The target was acyl carrier protein from Synechococcus sp.

Target sequence: MSQEILEKVRSIVAEQLSVDAAEVKPESNFQNDLGADSLDTVELVMALEEAFDIEIPDEAAEGIATVGDAVSYIQEKKG

Starting nanobody (both chains numbered sequentially as shown): QVQLQESGGGLVQAGGSLRLSCTYSGQIASRALLGWFRQAPGKERETVATIRTDTGRIQYADAVKGRFTISRDNAKDTVYLEMNSLKPEDTAVYYCASIDLLPDGTLERNWGQGTQVTVSS

Modelled complex:
Amino acid sequence: MSQEILEKVRSIVAEQLSVDAAEVKPESNFQNDLGADSLDTVELVMALEEAFDIEIPDEAAEGIATVGDAVSYIQEKKG
Amino acid sequence: QVQLQESGGGLVQAGGSLRLSCTYSGQIASRALLGWFRQAPGKERETVATIRTDTGRIQYADAVKGRFTISRDNAKDTVYLEMNSLKPEDTAVYYCASIDLLPDGTLERNWGQGTQVTVSS
Repeated sequence: MSQEILEKVRSIVAEQLSVDAAEVKPESNFQNDLGADSLDTVELVMALEEAFDIEIPDEAAEGIATVGDAVSYIQEKKG
Repeated sequence: QVQLQESGGGLVQAGGSLRLSCTYSGQIASRALLGWFRQAPGKERETVATIRTDTGRIQYADAVKGRFTISRDNAKDTVYLEMNSLKPEDTAVYYCASIDLLPDGTLERNWGQGTQVTVSS
């Protein structure tokens, strides 16, 4: 189940983007809803890779637009 | 703290080439992104090219793929950006930076002062 992953992703996203964790929902878009720019995106990917001990190549990162997309990717790589 | 100093910017005609250099002092973390970012007037700073220091993985922005090459010389504590086939839209202030992942999981951002690159048509 992705609840543990979701909560960890929410915490990381809130810290990296300086937003309230309550604003970070699975449907939240990093750029449009949470205000991430190109630099924020690079940093967020790095933080997620380290937190979950996975690799997120550029091709995969292009498919990650929402918090839910990130959770799904991480769940697939861990499972 | 890491301190970074860029050089090599200037004015160049479209189609031309420049090589930017960035020397850094202090110790870059074993897990970091080291590379180049740029900011054009009225636009947000954007990623150009980075090297992941722990894996060596290199990434380029789509707009510069095939034209720019990032490289690192660890013996000289220097990272380079070789820019070829320059276009007017490459005009920006180019920043060297390291984004270090600290042991407590926080990020430490170290920025150079920037170097101006102007590409005339």

All structures and binding effects described here came from computation rather than measurement.

## Mutant 1

Leu107His, in the binder's CDR3, left predicted affinity about the same. The starting design had no reliable modelled pose, whereas His107 lay against the target's Glu43, Met46 and Ala47. These contacts brought no advantage, so the starting design remained the incumbent, the best design so far.

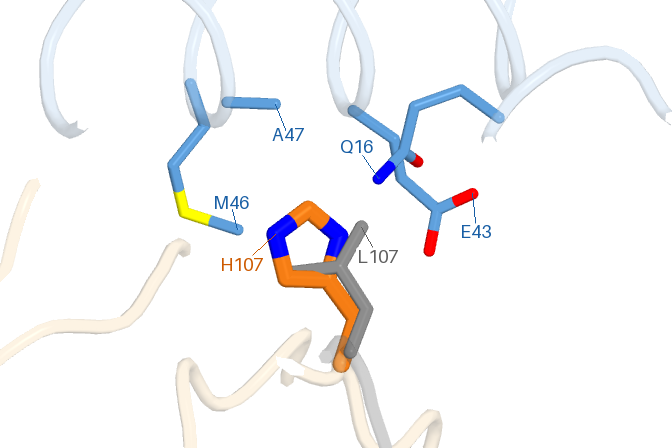
Leu107His is shown with the old side chain in gray, the new one in orange and target residues Gln16, Glu43, Met46 and Ala47 in blue. Each close-up shows one of several predicted models, with close polar atoms joined by dashes; the text counts only contacts that most of the models share.

## Mutant 2

With Arg109Ser in CDR3, the mutant ranked about level with the incumbent and was not kept. A long, positive side chain became a small, polar one, but neither design docked convincingly enough to compare contacts.

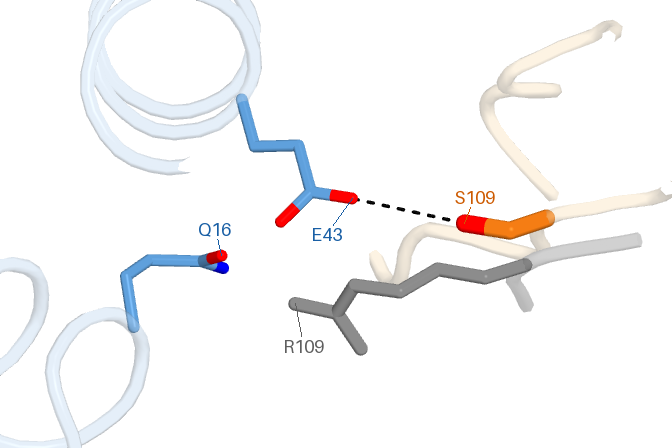
Arg109Ser is shown with target residues Gln16 and Glu43.

## Mutant 3

The predicted effect of Leu107Asn was roughly neutral. The pose stayed uncertain with an amide in place of the hydrophobic side chain, and the incumbent kept its leucine.

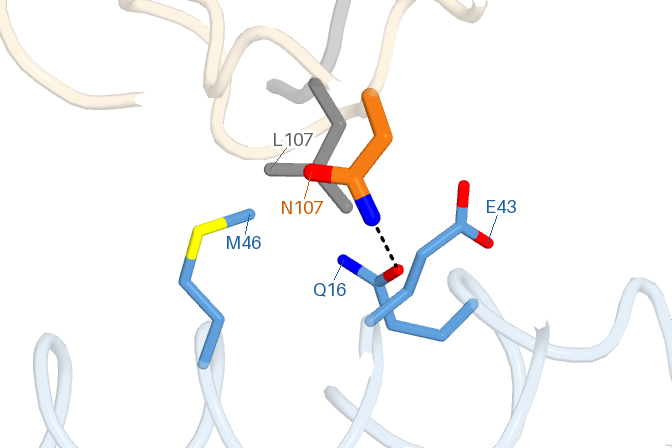
Leu107Asn is shown with target residues Gln16, Glu43 and Met46.

## Mutant 4

Combining Arg52Tyr in CDR2 with Leu101Phe and Leu107Ile in CDR3 made predicted affinity fall. The mutant gained two aromatic rings and lost a positive charge. With no dependable pose, contacts could not explain the decline, and the set was discarded.

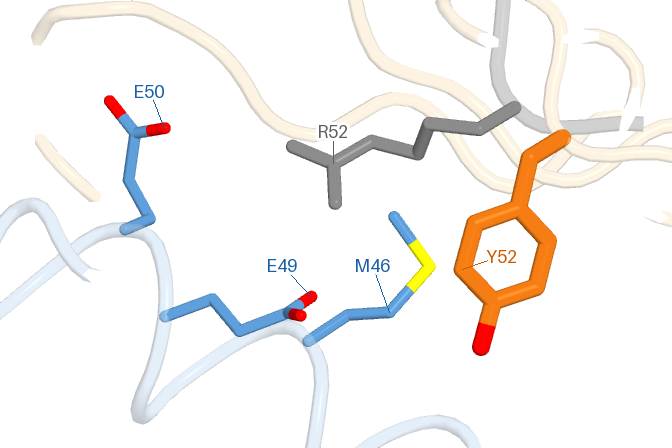
Arg52Tyr is shown with target residues Met46, Glu49 and Glu50.

## Mutant 5

A mutant carrying Arg31Tyr in CDR1 and Ile99Arg and Leu101Thr in CDR3 ranked worse than the incumbent. Two hydrophobic CDR3 side chains became charged or polar, which may have removed useful packing surface, although the unresolved pose left this conjectural.

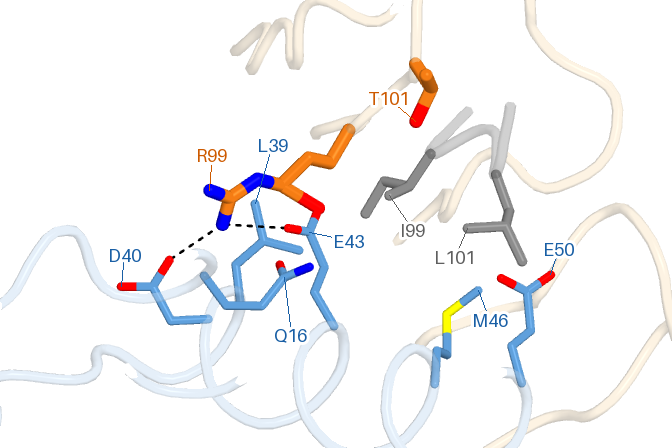
Ile99Arg and Leu101Thr are shown with target residues Gln16, Leu39, Asp40, Glu43, Met46 and Glu50.

## Mutant 6

Predicted affinity decreased with Arg31Met, Leu33Phe and Leu107Lys. These substitutions removed a positive charge from CDR1, added one to CDR3 and enlarged residue 33. No credible interface emerged to separate their effects, and the incumbent stood.

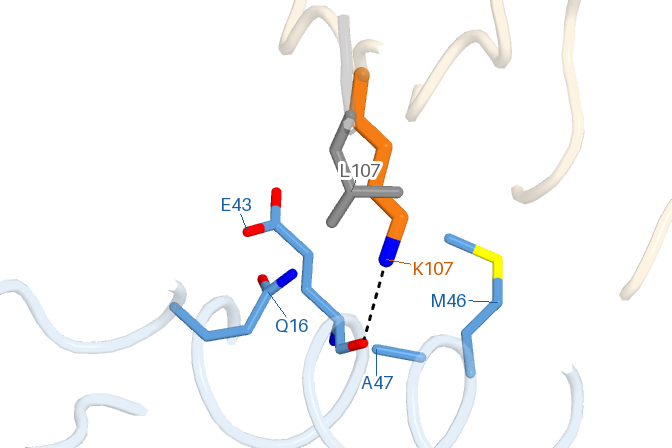
Leu107Lys is shown with target residues Gln16, Glu43, Met46 and Ala47.

## Mutant 7

Ile99Leu had essentially no predicted effect and was not retained. It moved the side chain's branch point while preserving size and hydrophobicity, and the binder's placement was uncertain with either isomer.

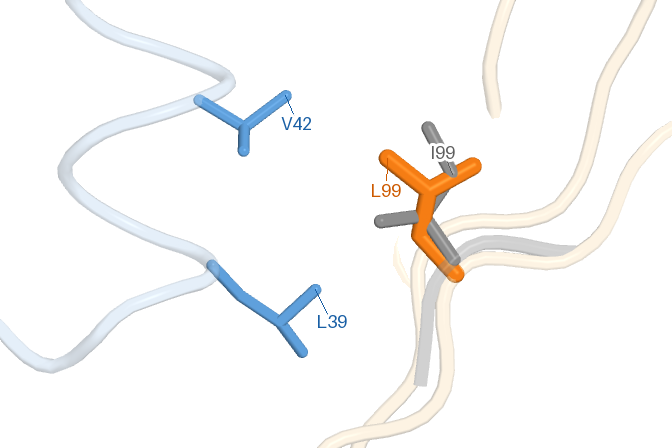
Ile99Leu is shown with target residues Leu39 and Val42, with the old binder laid onto the new pose.

## Mutant 8

For Arg31Met, Arg57Lys and Arg109Asn together, the predicted effect was negative. Each CDR lost an arginine, and only position 57 kept its charge. Less positive charge might have weakened attraction to this acidic target, but no trustworthy pose supported that reading. The starting design was still the incumbent.

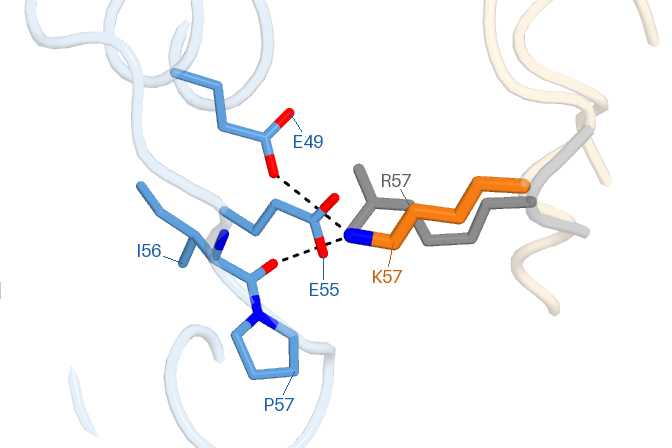
Arg57Lys is shown with target residues Glu49, Glu55, Ile56 and Pro57.

## Mutant 9

With Arg31Lys in CDR1 and Arg57Met and Gln59Leu in CDR2, predicted affinity rose sharply. Where the incumbent had lacked a settled pose, this mutant had a defined interface. The binder's Lys31 packed against the target's Met46 and formed a salt bridge with Glu49. In CDR2, Met57 rested on the target's Val42 and Asp58, while Leu59 covered Ser38 and Leu39.

The chemistry suggested a match to a helical surface with exposed hydrophobic residues flanked by acidic ones. Methionine and leucine could bury Val42 and Leu39 without the cost of stripping water from polar groups, and lysine offered both a hydrocarbon stem and a positive tip. No substitution could be credited individually, and all three were carried forward in the new incumbent.

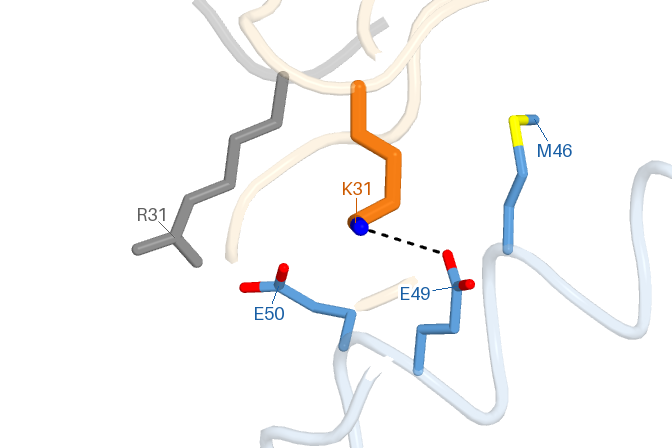
Arg31Lys is shown with target residues Met46, Glu49 and Glu50.

## Mutant 10

Leu101Arg ranked far worse than the new incumbent. The binder's Leu101 had packed against the target's Met46, Ala47 and Glu50, and with arginine the pose became unreliable. Although Glu50 offered a potential charge partner, this site apparently needed a compact hydrophobic group over the methionine and alanine. Leu101 was retained.

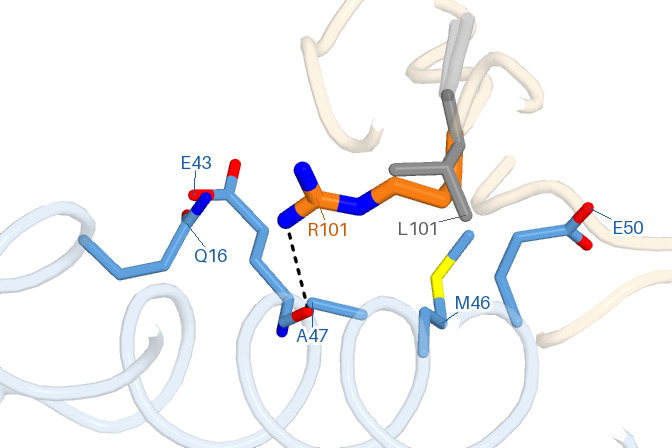
Leu101Arg is shown with target residues Gln16, Glu43, Met46, Ala47 and Glu50.

## Mutant 11

Thr50Arg, Met57Leu and Leu101Phe together produced a large decrease in predicted affinity. In the incumbent, Thr50 in CDR2 had grazed the target's Leu39, Met57 had contacted Val42 and Asp58, and Leu101 had covered Met46, Ala47 and Glu50. The rejected mutant had no well-defined pose. A bulky charge beside the target's Leu39 was one plausible cause, but either hydrophobic replacement could also have fitted poorly.

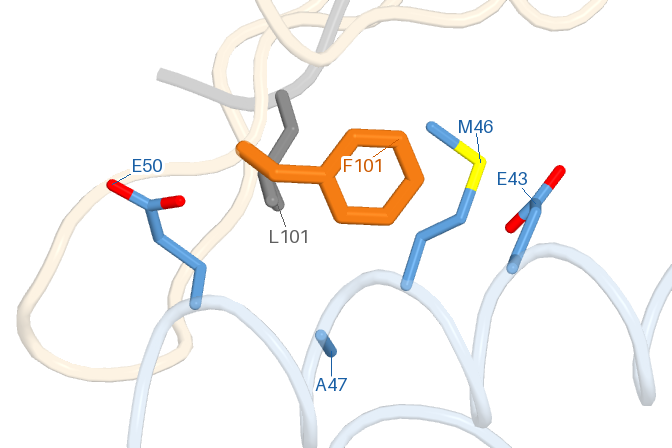
Leu101Phe is shown with target residues Glu43, Met46, Ala47 and Glu50.

## Mutant 12

When Ile99Leu was made in the current incumbent, predicted affinity fell steeply. Ile99 had packed against the target's Leu39, whereas Leu99 only brushed Leu39 and Glu43. The binder's Leu101 also lost its contact with the target's Ala47.

Isoleucine's branching close to the backbone may therefore have supported both its own packing and that of the nearby loop. The same substitution had been neutral in the starting design, perhaps because there was no settled interface to disturb. Ile99 was kept.

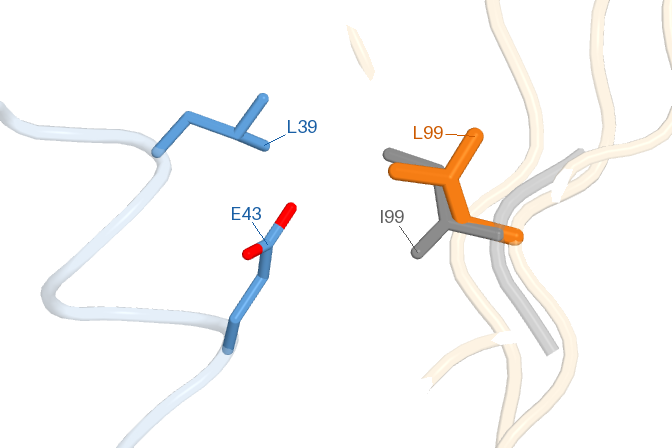
Ile99Leu is shown with target residues Leu39 and Glu43.

## Mutant 13

The predicted effect of Lys31Tyr, Thr50Ile and Met57Asp was strongly negative, and the mutant could not be placed with confidence. Tyrosine could not reproduce Lys31's salt bridge to the target's Glu49, and aspartate put a negative charge where Met57 had met the target's Val42 and Asp58. Either might have been costly, as might the larger residue 50 beside the target's Leu39. The incumbent was unchanged.

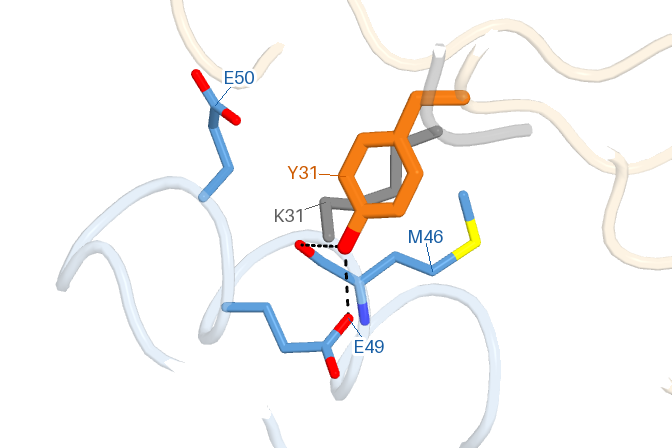
Lys31Tyr is shown with target residues Met46, Glu49 and Glu50.

## Mutant 14

Gly105Tyr, in CDR3, increased predicted affinity. Glycine had made only marginal contact with the target's Gln16. Tyr105 packed against the target's Ile12, Glu50 and Ala51 and formed a backbone hydrogen bond to Gln16. Elsewhere, the binder's Lys31 gained packing against Glu49 and Glu50, and its Arg52 against Val42.

The aromatic ring probably helped by covering nonpolar helical surface that glycine, lacking a side chain, could not reach. The more distant gains suggested that the whole binder also sat more closely. This mutant became the incumbent.

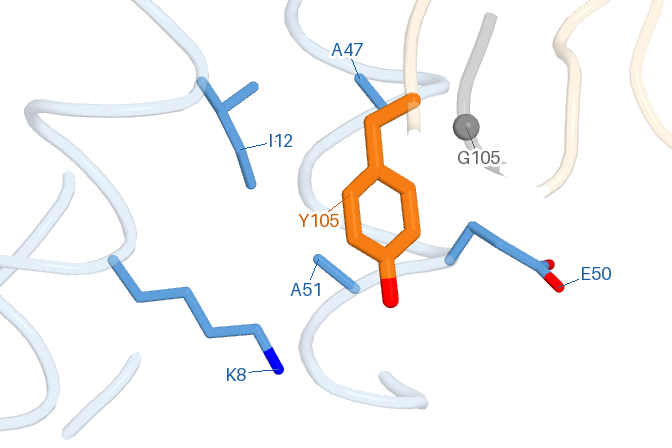
Gly105Tyr is shown with target residues Lys8, Ile12, Ala47, Glu50 and Ala51.

## Mutant 15

The combination of Lys31Ile, Leu101Phe and Tyr105Asp ranked far worse and was dropped. The pose was no longer dependable, and all three replaced residues had contacted the target's Glu50. Isoleucine could not form the salt bridge to the target's Glu49, while aspartate exchanged the ring over Ile12 and Ala51 for a potentially repulsive charge. Leu101Phe again accompanied a decline but had not been tested alone.

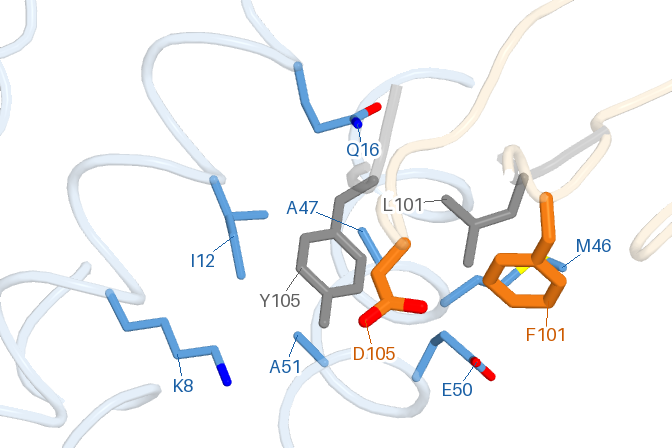
Tyr105Asp and Leu101Phe are shown with target residues Lys8, Ile12, Gln16, Met46, Ala47, Glu50 and Ala51.

## Mutant 16

Restoring the starting residues through Lys31Arg, Met57Arg and Leu59Gln made predicted affinity fall markedly. Arg31 packed against the target's Glu50 and formed a salt bridge with it, giving up Met46 and Glu49. Arg57 paired with the target's Glu55 instead of covering Val42, and Gln59 lay against Asp58 rather than Ser38 and Leu39. The binder's Arg52 and Thr106 lost their packing on Val42 and Glu15, respectively.

The new salt bridges apparently could not offset the lost hydrophobic packing, even though the binder's Asp54 no longer sat near the like-charged Glu49 of the target. The incumbent was retained.

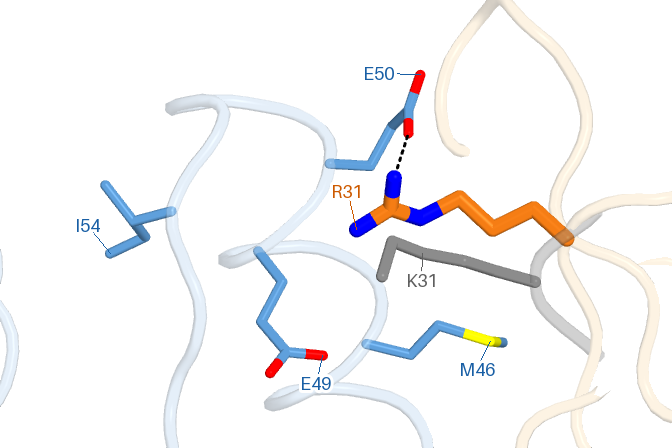
Lys31Arg is shown with target residues Met46, Glu49, Glu50 and Ile54.

## Final design and target preferences

Mutant 14 was the best design overall. Carrying Arg31Lys, Arg57Met, Gln59Leu and Gly105Tyr, it ranked far better than the starting design and had a confidently predicted interface.

Final sequence: QVQLQESGGGLVQAGGSLRLSCTYSGQIASKALLGWFRQAPGKERETVATIRTDTGMILYADAVKGRFTISRDNAKDTVYLEMNSLKPEDTAVYYCASIDLLPDYTLERNWGQGTQVTVSS

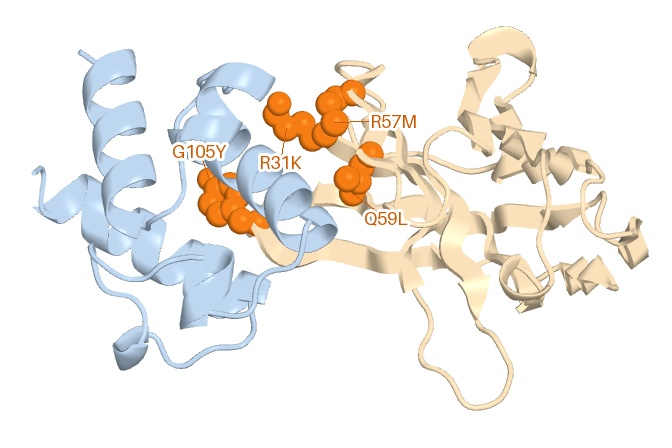
The whole final complex is shown with the target in pale blue, the binder in pale orange and the side chains that differ from the start as orange spheres.

The predictions favored hydrophobic coverage of the target's Leu39, Val42, Met46 and Ala47. In the binder, Leu59, Ile99 and framework Phe37 covered Leu39, Met57 and Leu33 covered Val42, and Leu33 and Leu101 covered Met46, with Leu101 also reaching Ala47. Single substitutions supported isoleucine at 99, leucine at 101 and tyrosine at 105, which extended the interface to the target's Ile12 and Ala51. Lys31, Met57 and Leu59 were supported only as a group.

Positive side chains suited the acidic border, where the binder's Lys31 and Arg52 paired with the target's Glu49, and its Arg109 with Glu43. The predictions argued against arginine at binder position 101 and leucine at 99, and against trading hydrophobic CDR2 packing for salt bridges. Less certainly, they disfavored aspartate at 57 or 105 and an uncharged residue at 31.